# Designing a minibinder against a DUF1508 domain: a walk along the interface

The target is a DUF1508 domain-containing protein from Alloactinosynnema sp. L-07, and the sequence here may be just one domain of it. DUF stands for "domain of unknown function".

Target sequence: MAVARFQIYRSASTGVTWRFLSANNRSIGQAADTFDDASSCAVALRDLCERLSSASVIINREGPKQLWAWRIRIADQDLAVSSRRYHRRVQASYACRSFLELVAEAPNSELPRLVHF

The binder is an 86-residue helical minibinder.

Starting binder sequence: QSILDLIYRLNYEFKNKAKNPFYDILQEIKEAEREREENGDEESEEYYESDVEFLREMLSEYSEEFSNFSDEQLIYALRQLLAKLQ

Here is the predicted structure of the unmutated complex.
Amino acid sequence: MAVARFQIYRSASTGVTWRFLSANNRSIGQAADTFDDASSCAVALRDLCERLSSASVIINREGPKQLWAWRIRIADQDLAVSSRRYHRRVQASYACRSFLELVAEAPNSELPRLVHF
Amino acid sequence: QSILDLIYRLNYEFKNKAKNPFYDILQEIKEAEREREENGDEESEEYYESDVEFLREMLSEYSEEFSNFSDEQLIYALRQLLAKLQ
């Protein structure tokens, strides 16, 4: 079983981004935006982790199916979003709390490198 | 028997937790079961299936063995866990 961790990677169509994987390799959360390169993505990820205690949690219905998602917002900018959508608000709420708890426990000294797919 | 061993391990892990999300999940599943029985339509089935799948995902984070349990085994495990935590 792996450990919960961030991963920076290049998406074929959207640029560089990050995701947070659970110990069983399920994507829990991801960047709300994309980045031009791994360096700017890593800087944004570090900034999120350092400012997480001042973030707001937003839980809303999104998209054409109107399923629930969570977002992490600082100063009116979304920095992270749930990797999946949920049929119930409480599921999104729990998933967000799990994300925040796992991120708070992750070592800050090990930032991810760009993973090539 | 293996379910009881898994419940014992989970009980140990949650013994000192400030919050336990499983109470909320059980209430969601109870309501979804009631709605499925009352309405019997495709939407109520989708909510029930979603709730059980969420339970499977949550329990699987604590032990991979839960990923292979039937829906009934998962709900049984949840009910046993909550009974022991009270």
């Amino acid at each position: 079983m792996a450990v919960a961790r961030f991963q920076i990677y290049r998406s074929a169509s959207t640029g560089v981004t990050w995701r947070f994987l659970s110990a069983n390799n399920r994507s829990i959360g991801q960047a709300a935006d994309t980045f031009d390169d791994a360096s700017s993505c890593a800087v944004a990820l570090r900034d999120l982790c350092e400012r997480l205690s001042s973030a707001s949690v937003i839980i809303n219905r999104e998209g054409p199916k109107q399923l629930w998602a969570w977002r992490i917002r600082i100063a009116d900018q979304d920095l992270a979003v749930s990797s999946r959508r949920y049929h119930r608000r409480v599921q999104a709420s729990y998933a967000c709390r799990s994300f925040l708890e796992l991120v708070a426990e992750a070592p800050n000294s090990e930032l991810p490198r760009l993973v090539h797919f | 028997q293996s379910i009881l061993d898994l419940i014992y391990r989970l009980n140990y892990e949650f013994k000192n937790k400030a919050k336990n999300p499983f109470y909320d999940i059980l209430q969601e599943i109870k309501e979804a079961e009631r709605e499925r029985e009352e309405n019997g339509d495709e939407e109520s089935e989708e909510y029930y299936e979603s709730d059980v799948e969420f339970l499977r995902e949550m329990l699987s984070e604590y032990s991979e063995e839960f990923s292979n349990f039937s829906d009934e085994q998962l709900i049984y495990a949840l009910r046993q866990l909550l009974a022991k935590l009270q």

Every verdict on binding below rests on a model's predicted score for the interface, and the structures are predicted too; nothing here is measured.

## The target site and the starting contacts

The site combines a loop (Arg84, Tyr86, His87, Arg88), the helix after it (Val90, Gln91, Tyr94, on to Glu105) and a second patch around Met1, Ser22, Asn24 and Arg26. It is rich in arginine, with aromatic surface at Tyr86 and Tyr94.

In the starting model, binder helices 2 and 3 do most of the work. On helix 3, Tyr47 and Ser50 meet the target's His87, Asp51 pairs with Arg88, Phe54 sits against Tyr86, Gln91 and Tyr94, and Glu57 pairs with Arg84. On helix 2, Pro21 touches Tyr94 and Glu28 pairs with Arg88. Each variant below is compared with the working design, meaning the best one so far.

## Helix 3 against the loop and Tyr94

The first variant carries Phe54Met, and it ranks far worse, so the working design stays as it is. Phe54 rests on the target's Tyr86, Gln91 and Tyr94. With Met54 the model settles on no reliable arrangement, so there are no new contacts to read. Met is greasy but has no aromatic ring, which may be what this pocket misses.

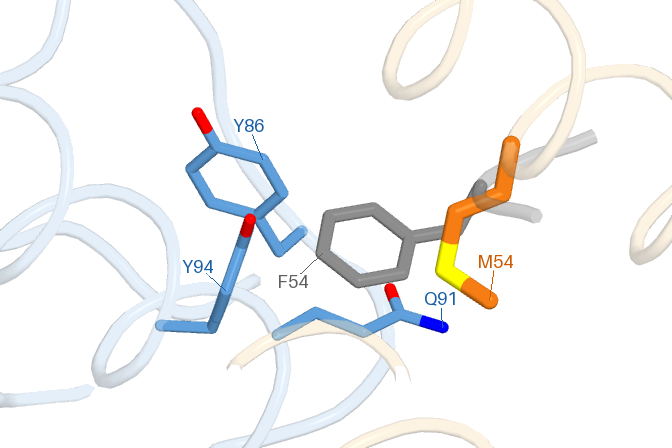
Close-up of Phe54Met laid onto the earlier design's pose, with the old side chain gray, the new one orange, and the target's Tyr86, Gln91 and Tyr94 blue. Each close-up shows one of several predicted models, with close polar atoms joined by dashes; the text counts only contacts that most of the models share.

The next variant combines Glu35Met on helix 2 with Phe54Ile. The predicted effect is strongly negative, and the pair is dropped. Glu35 has no steady target contact beforehand, while Phe54 has the three just described. The pose is again unreliable. Losing the ring is a plausible reason, but the two mutations can't be separated here.

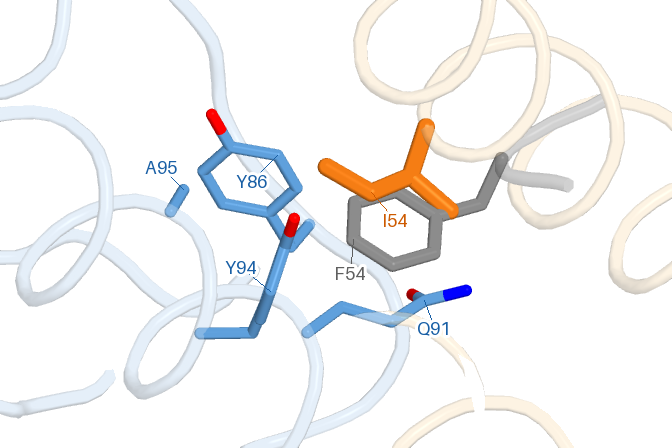
Close-up of Phe54Ile, with the target's Tyr86, Gln91, Tyr94 and Ala95.

Asp51Asn and Glu57Ile come together in the following variant, which is expected to reduce affinity sharply and isn't kept. Asp51 makes a salt bridge with the target's Arg88 and a hydrogen bond to Gln91; Glu57 makes a salt bridge with Arg84. Both mutations remove a negative charge facing an arginine, which probably hurts, though the shares are unknown. No trustworthy pose emerges.

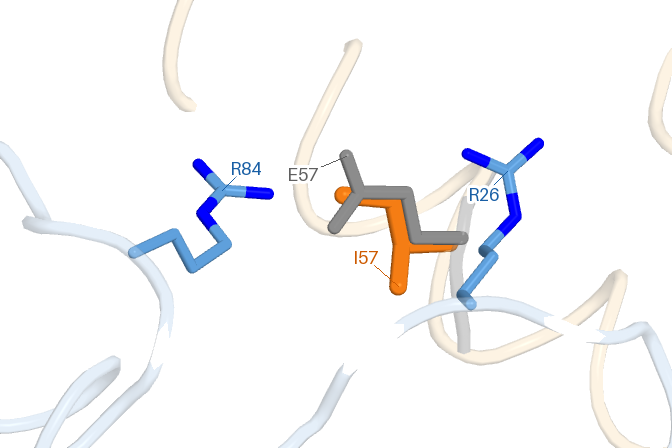
Close-up of Glu57Ile laid onto the earlier design's pose, with the target's Arg26 and Arg84.

Phe54Asn, tested alone, ranks far worse, and the working design is unchanged. Asn is small and polar where Phe54 offers a broad aromatic face to the target's Tyr86, Gln91 and Tyr94, a likely mismatch. Here too the model finds no dependable pose.

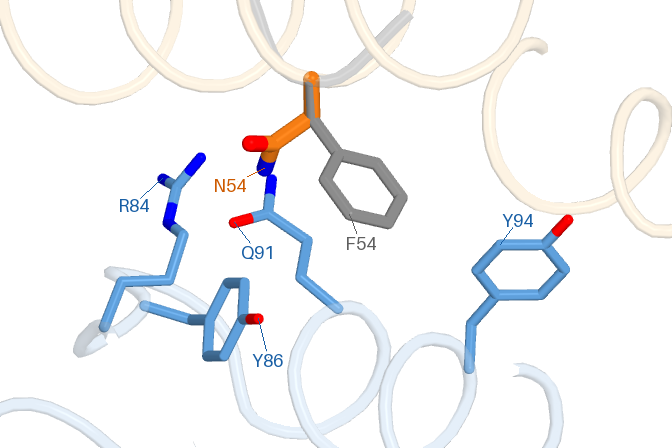
Close-up of Phe54Asn laid onto the earlier design's pose, with the target's Arg84, Tyr86, Gln91 and Tyr94.

## The start of helix 2, and a loop nearby

Pro21Val ranks better and becomes the new working design. Val21 still sits against the target's Tyr94, as Pro21 does, so the direct contact hardly explains the gain. Around it, binder Lys17 now pairs with the target's Glu105, Asp24 hydrogen-bonds to Tyr94 and Glu64 reaches Met1, while Met58 lets go of Tyr94. Those new polar contacts may account for the improvement.

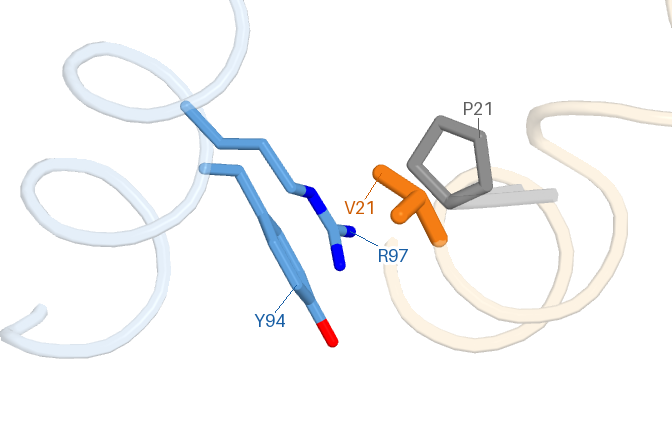
Close-up of Pro21Val, with the target's Tyr94 and Arg97.

Ser63Leu, in the loop between helices 3 and 4, leaves the ranking about where it was and isn't carried forward. Neither side chain has a steady target contact, which fits a neutral result. The Lys17–Glu105 salt bridge disappears in this model at no visible cost.

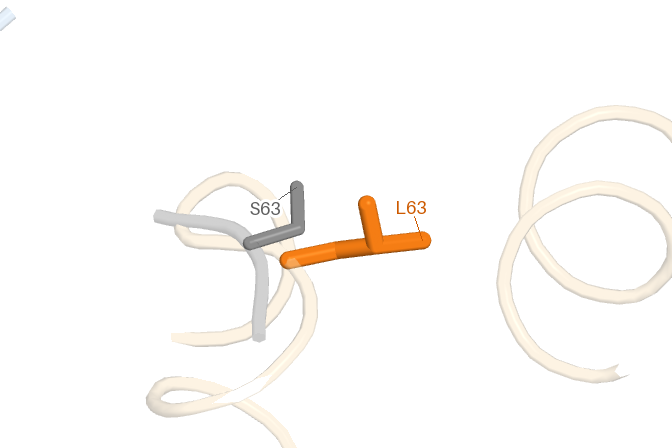
Close-up of Ser63Leu, with no target residue close enough to be drawn.

## Around Arg88 and His87

Glu28Gly and Glu61Asn are tested together, with no real change in predicted effect; the working design stays. Glu28 loses its salt bridge with the target's Arg88, and Gly28 hardly reaches that residue. Meanwhile Asn61 gains a hydrogen bond to Ser98 and rests on Leu102, where Glu61 has only marginal contacts. A loss and a gain may offset each other, but the pair can't show that.

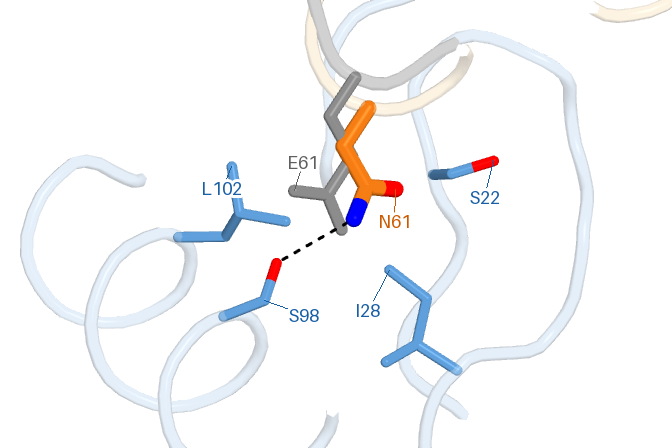
Close-up of Glu61Asn, with the target's Ser22, Ile28, Ser98 and Leu102.

Tyr47Glu ranks worse and is set aside. Tyr47 lies across the target's His87 and Arg88. Glu47 gains a salt bridge with Arg88 but gives up His87, and binder Glu64 also loses Met1. The new charge pairing apparently doesn't make up for the lost aromatic surface.

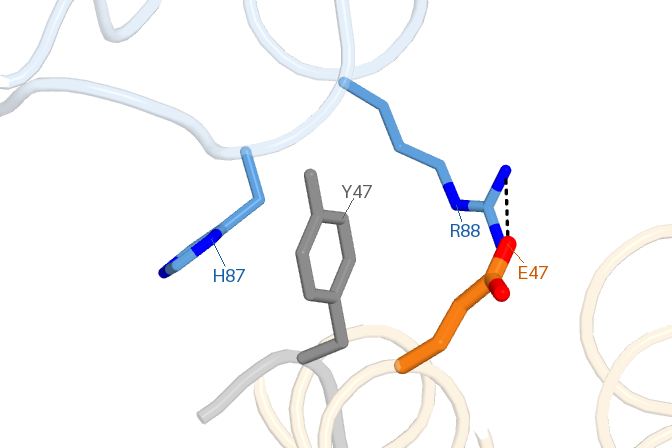
Close-up of Tyr47Glu, with the target's His87 and Arg88.

Glu64Asp, on helix 4, scores about level with the working design, which is retained. Asp64 keeps the contact with the target's Met1 and the same negative charge, in keeping with a small effect. Two contacts elsewhere vanish, Lys17 with Glu105 and the packing of Glu28 on Arg88, without an evident penalty.

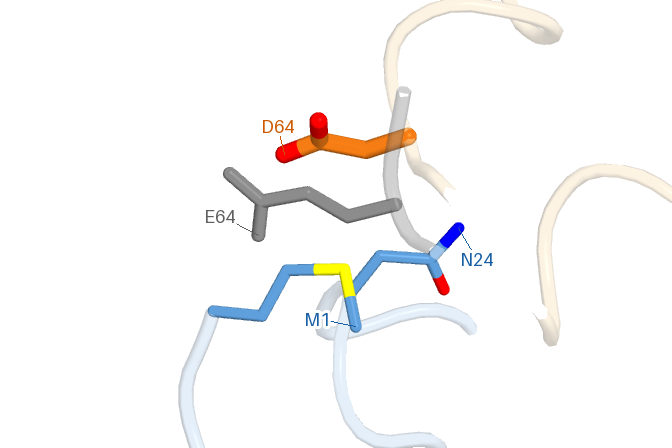
Close-up of Glu64Asp, with the target's Met1 and Asn24.

Glu28Gln is expected to enhance affinity, and it is carried forward. Glu28 packs on the target's Arg88 and forms a salt bridge with it; Gln28 keeps the packing, drops the salt bridge and adds a hydrogen bond to Gln91. A neutral side chain that can engage both neighbors seems to suit this spot.

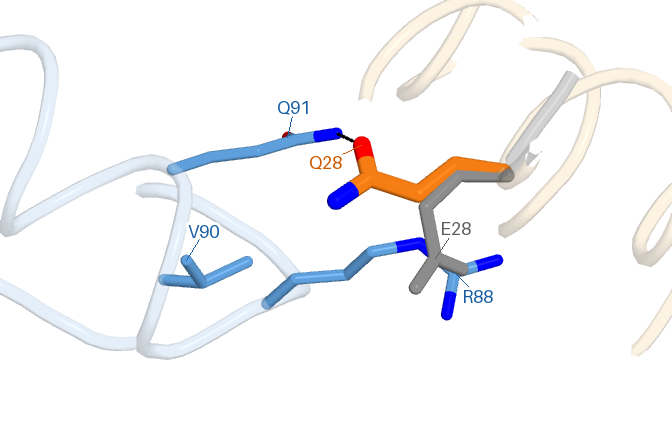
Close-up of Glu28Gln, with the target's Arg88, Val90 and Gln91.

With Asp51Thr the predicted effect is strongly negative, so the mutation is not adopted. Thr51 keeps the hydrogen bond to the target's Gln91 but can't form the salt bridge with Arg88. Binder Tyr47 picks up a hydrogen bond to Arg88 and Ser67 a contact with Asn24, yet Gln28 comes off Arg88. The missing negative charge is the likeliest cause.

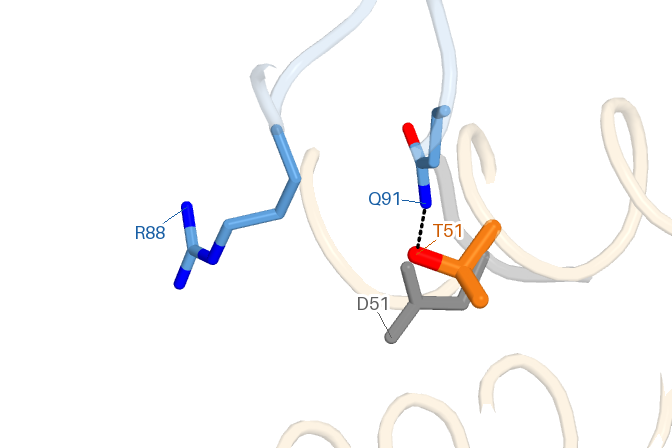
Close-up of Asp51Thr, with the target's Arg88 and Gln91.

## The Ser22–Arg26 patch and the Glu105 edge

Glu61Asp ranks better and joins the working design. Glu61 only grazes the target here, whereas the shorter Asp61 hydrogen-bonds to Ser22 and forms a salt bridge with Arg26. Ser67 also gains a hydrogen bond to Asn24, and Glu57 trades one with Tyr86 for packing on Arg84. An acid of the right length near Arg26 probably helps.

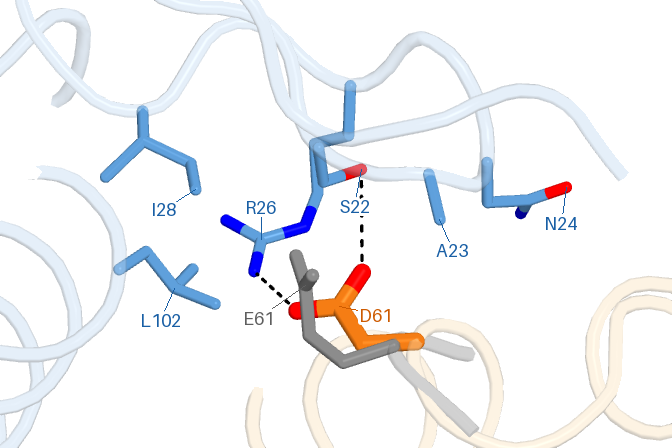
Close-up of Glu61Asp, with the target's Ser22, Ala23, Asn24, Arg26, Ile28 and Leu102.

Lys17Glu plus Glu57Asp also ranks better, and both mutations are kept. Lys17 loses its salt bridge with the target's Glu105, but binder Lys15 takes over that partner. Asp57 holds both of Glu57's salt bridges, with Arg26 and Arg84. The key charge pairings thus survive, though nothing tells us which mutation brings the gain.

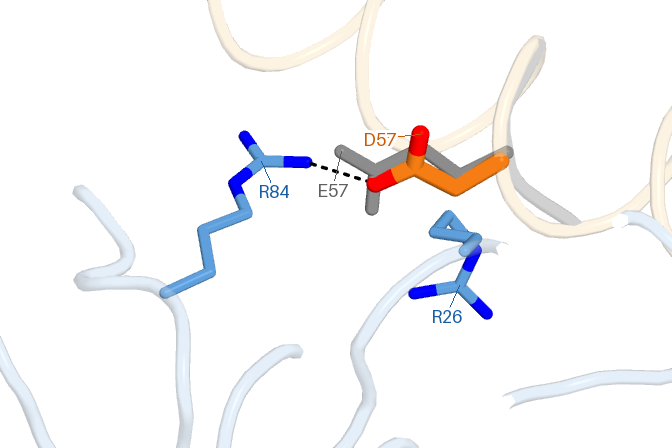
Close-up of Glu57Asp, with the target's Arg26 and Arg84.

The variant with Tyr48Ile on helix 3 and Gln80Glu on helix 5 ranks far worse and goes no further. Neither position has a steady target contact before or after. Lys15 moves from the target's Glu105 to Glu101, Glu17 pairs with Arg97, and Asp24 loses Tyr94. These shifts don't really explain so large a drop.

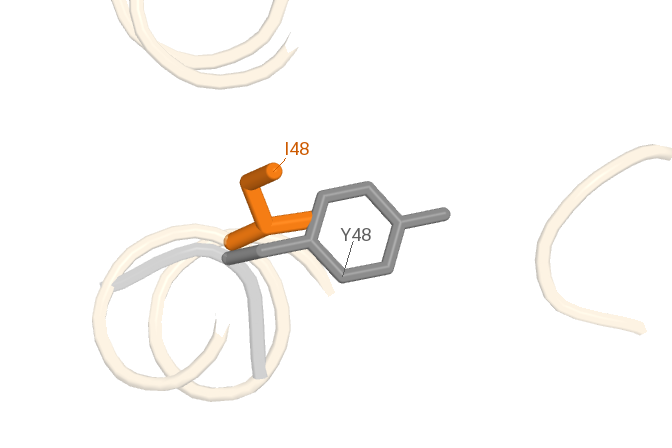
Close-up of Tyr48Ile, with no target residue close enough to be drawn.

Ser60Lys ranks worse, leaving the working design in place. Ser60 merely brushes the target's Met1 and Asn24. Lys60 hydrogen-bonds to Asn24 through its backbone, so the long charged side chain adds no steady contact of its own, and Ser67 loses its hydrogen bond to the same residue. That exchange may be the cost.

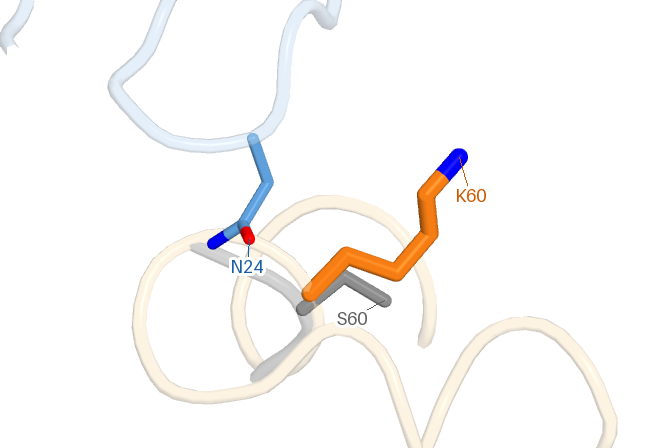
Close-up of Ser60Lys, with the target's Asn24.

## Helix 2 beside Tyr94, and the body of helix 3

Asp24Glu with Ile29Val is expected to reduce affinity, and the pair is declined. Asp24 both hydrogen-bonds to and packs on the target's Tyr94; Glu24 keeps only the hydrogen bond. Residue 29 has no steady target contact either way. The lost packing may matter, but the pair alone can't settle it.

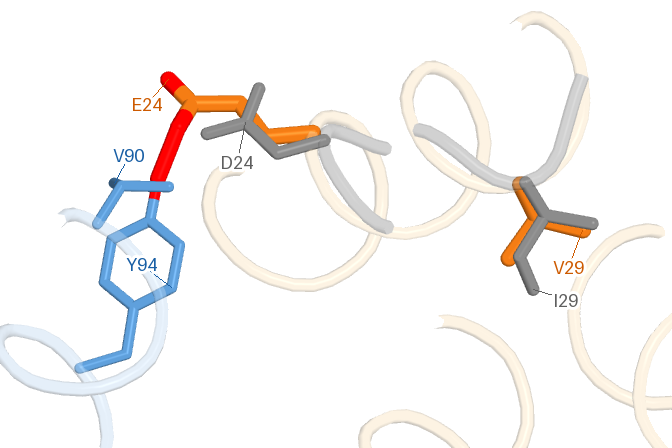
Close-up of Asp24Glu and Ile29Val, with the target's Val90 and Tyr94.

Glu53Pro ranks far worse and is rejected. Glu53 barely meets the target's Arg84, so its own contact is a minor loss. Proline tends to disrupt a helix when placed inside one, and here the whole pose shifts: Lys15 leaves Glu105, Asp24 loses its hydrogen bond to Tyr94 and Gln28 comes off Arg88.

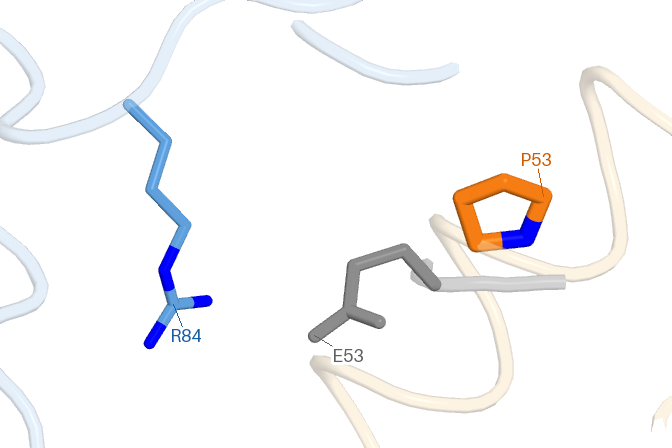
Close-up of Glu53Pro, with the target's Arg84.

Asp24Glu by itself ranks worse, and the working design stands. This time Glu24 has no steady target contact at all, although binder Met58 moves onto Tyr94. The charge is unchanged, so the extra length is the probable problem, and Ile29Val isn't needed to produce a negative effect.

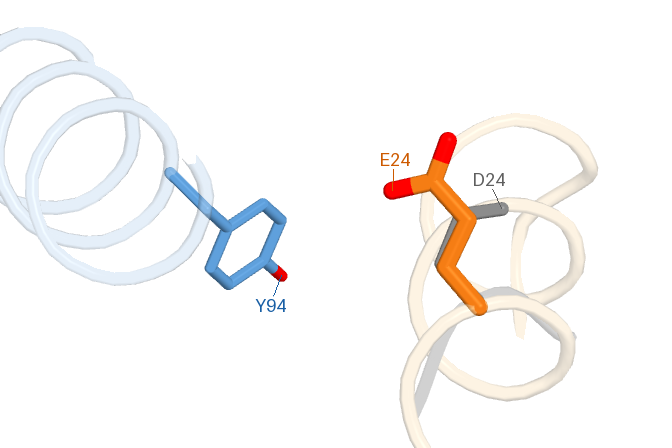
Close-up of Asp24Glu, with the target's Tyr94.

## The overall best design

The best design carries Lys17Glu, Pro21Val, Glu28Gln, Glu57Asp and Glu61Asp, and it ranks far better than the start, with a confidently predicted interface.

Final binder sequence: QSILDLIYRLNYEFKNEAKNVFYDILQQIKEAEREREENGDEESEEYYESDVEFLRDMLSDYSEEFSNFSDEQLIYALRQLLAKLQ

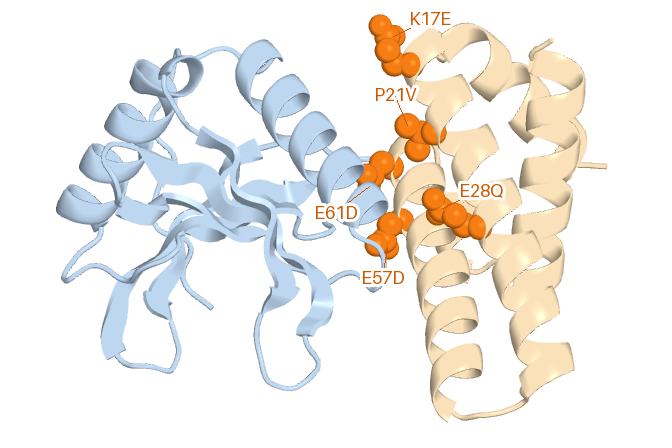
The whole final complex, with the target pale blue, the binder pale orange, and the side chains that differ from the start as orange spheres.

## What this target wants from a binder

The predictions favor an aromatic residue at binder position 54, against Tyr86, Gln91 and Tyr94: Met and Asn each fail to give a reliable pose there, as does Ile alongside a second mutation. Tyr47 appears to earn its place over His87 and Arg88 in the same way, since an acid ranks worse.

The arginines call for acids, but selectively. Asp51 facing Arg88 looks essential, as Thr alone ranks far worse and Asn does so in a pair. Asp61 is favored near Arg26. An acid at 57 looks sensible for Arg26 and Arg84, though both tests there involve a partner mutation. At position 28, neutral Gln is favored over Glu, so more charge around Arg88 isn't automatically better.

Near Tyr94, the predictions favor Val at 21 and the short Asp at 24 over the longer Glu. What to avoid is proline within helix 3, Lys at position 60, and the assumption that residues away from the target are free to change: Tyr48Ile with Gln80Glu ranks far worse for reasons the contacts don't reveal.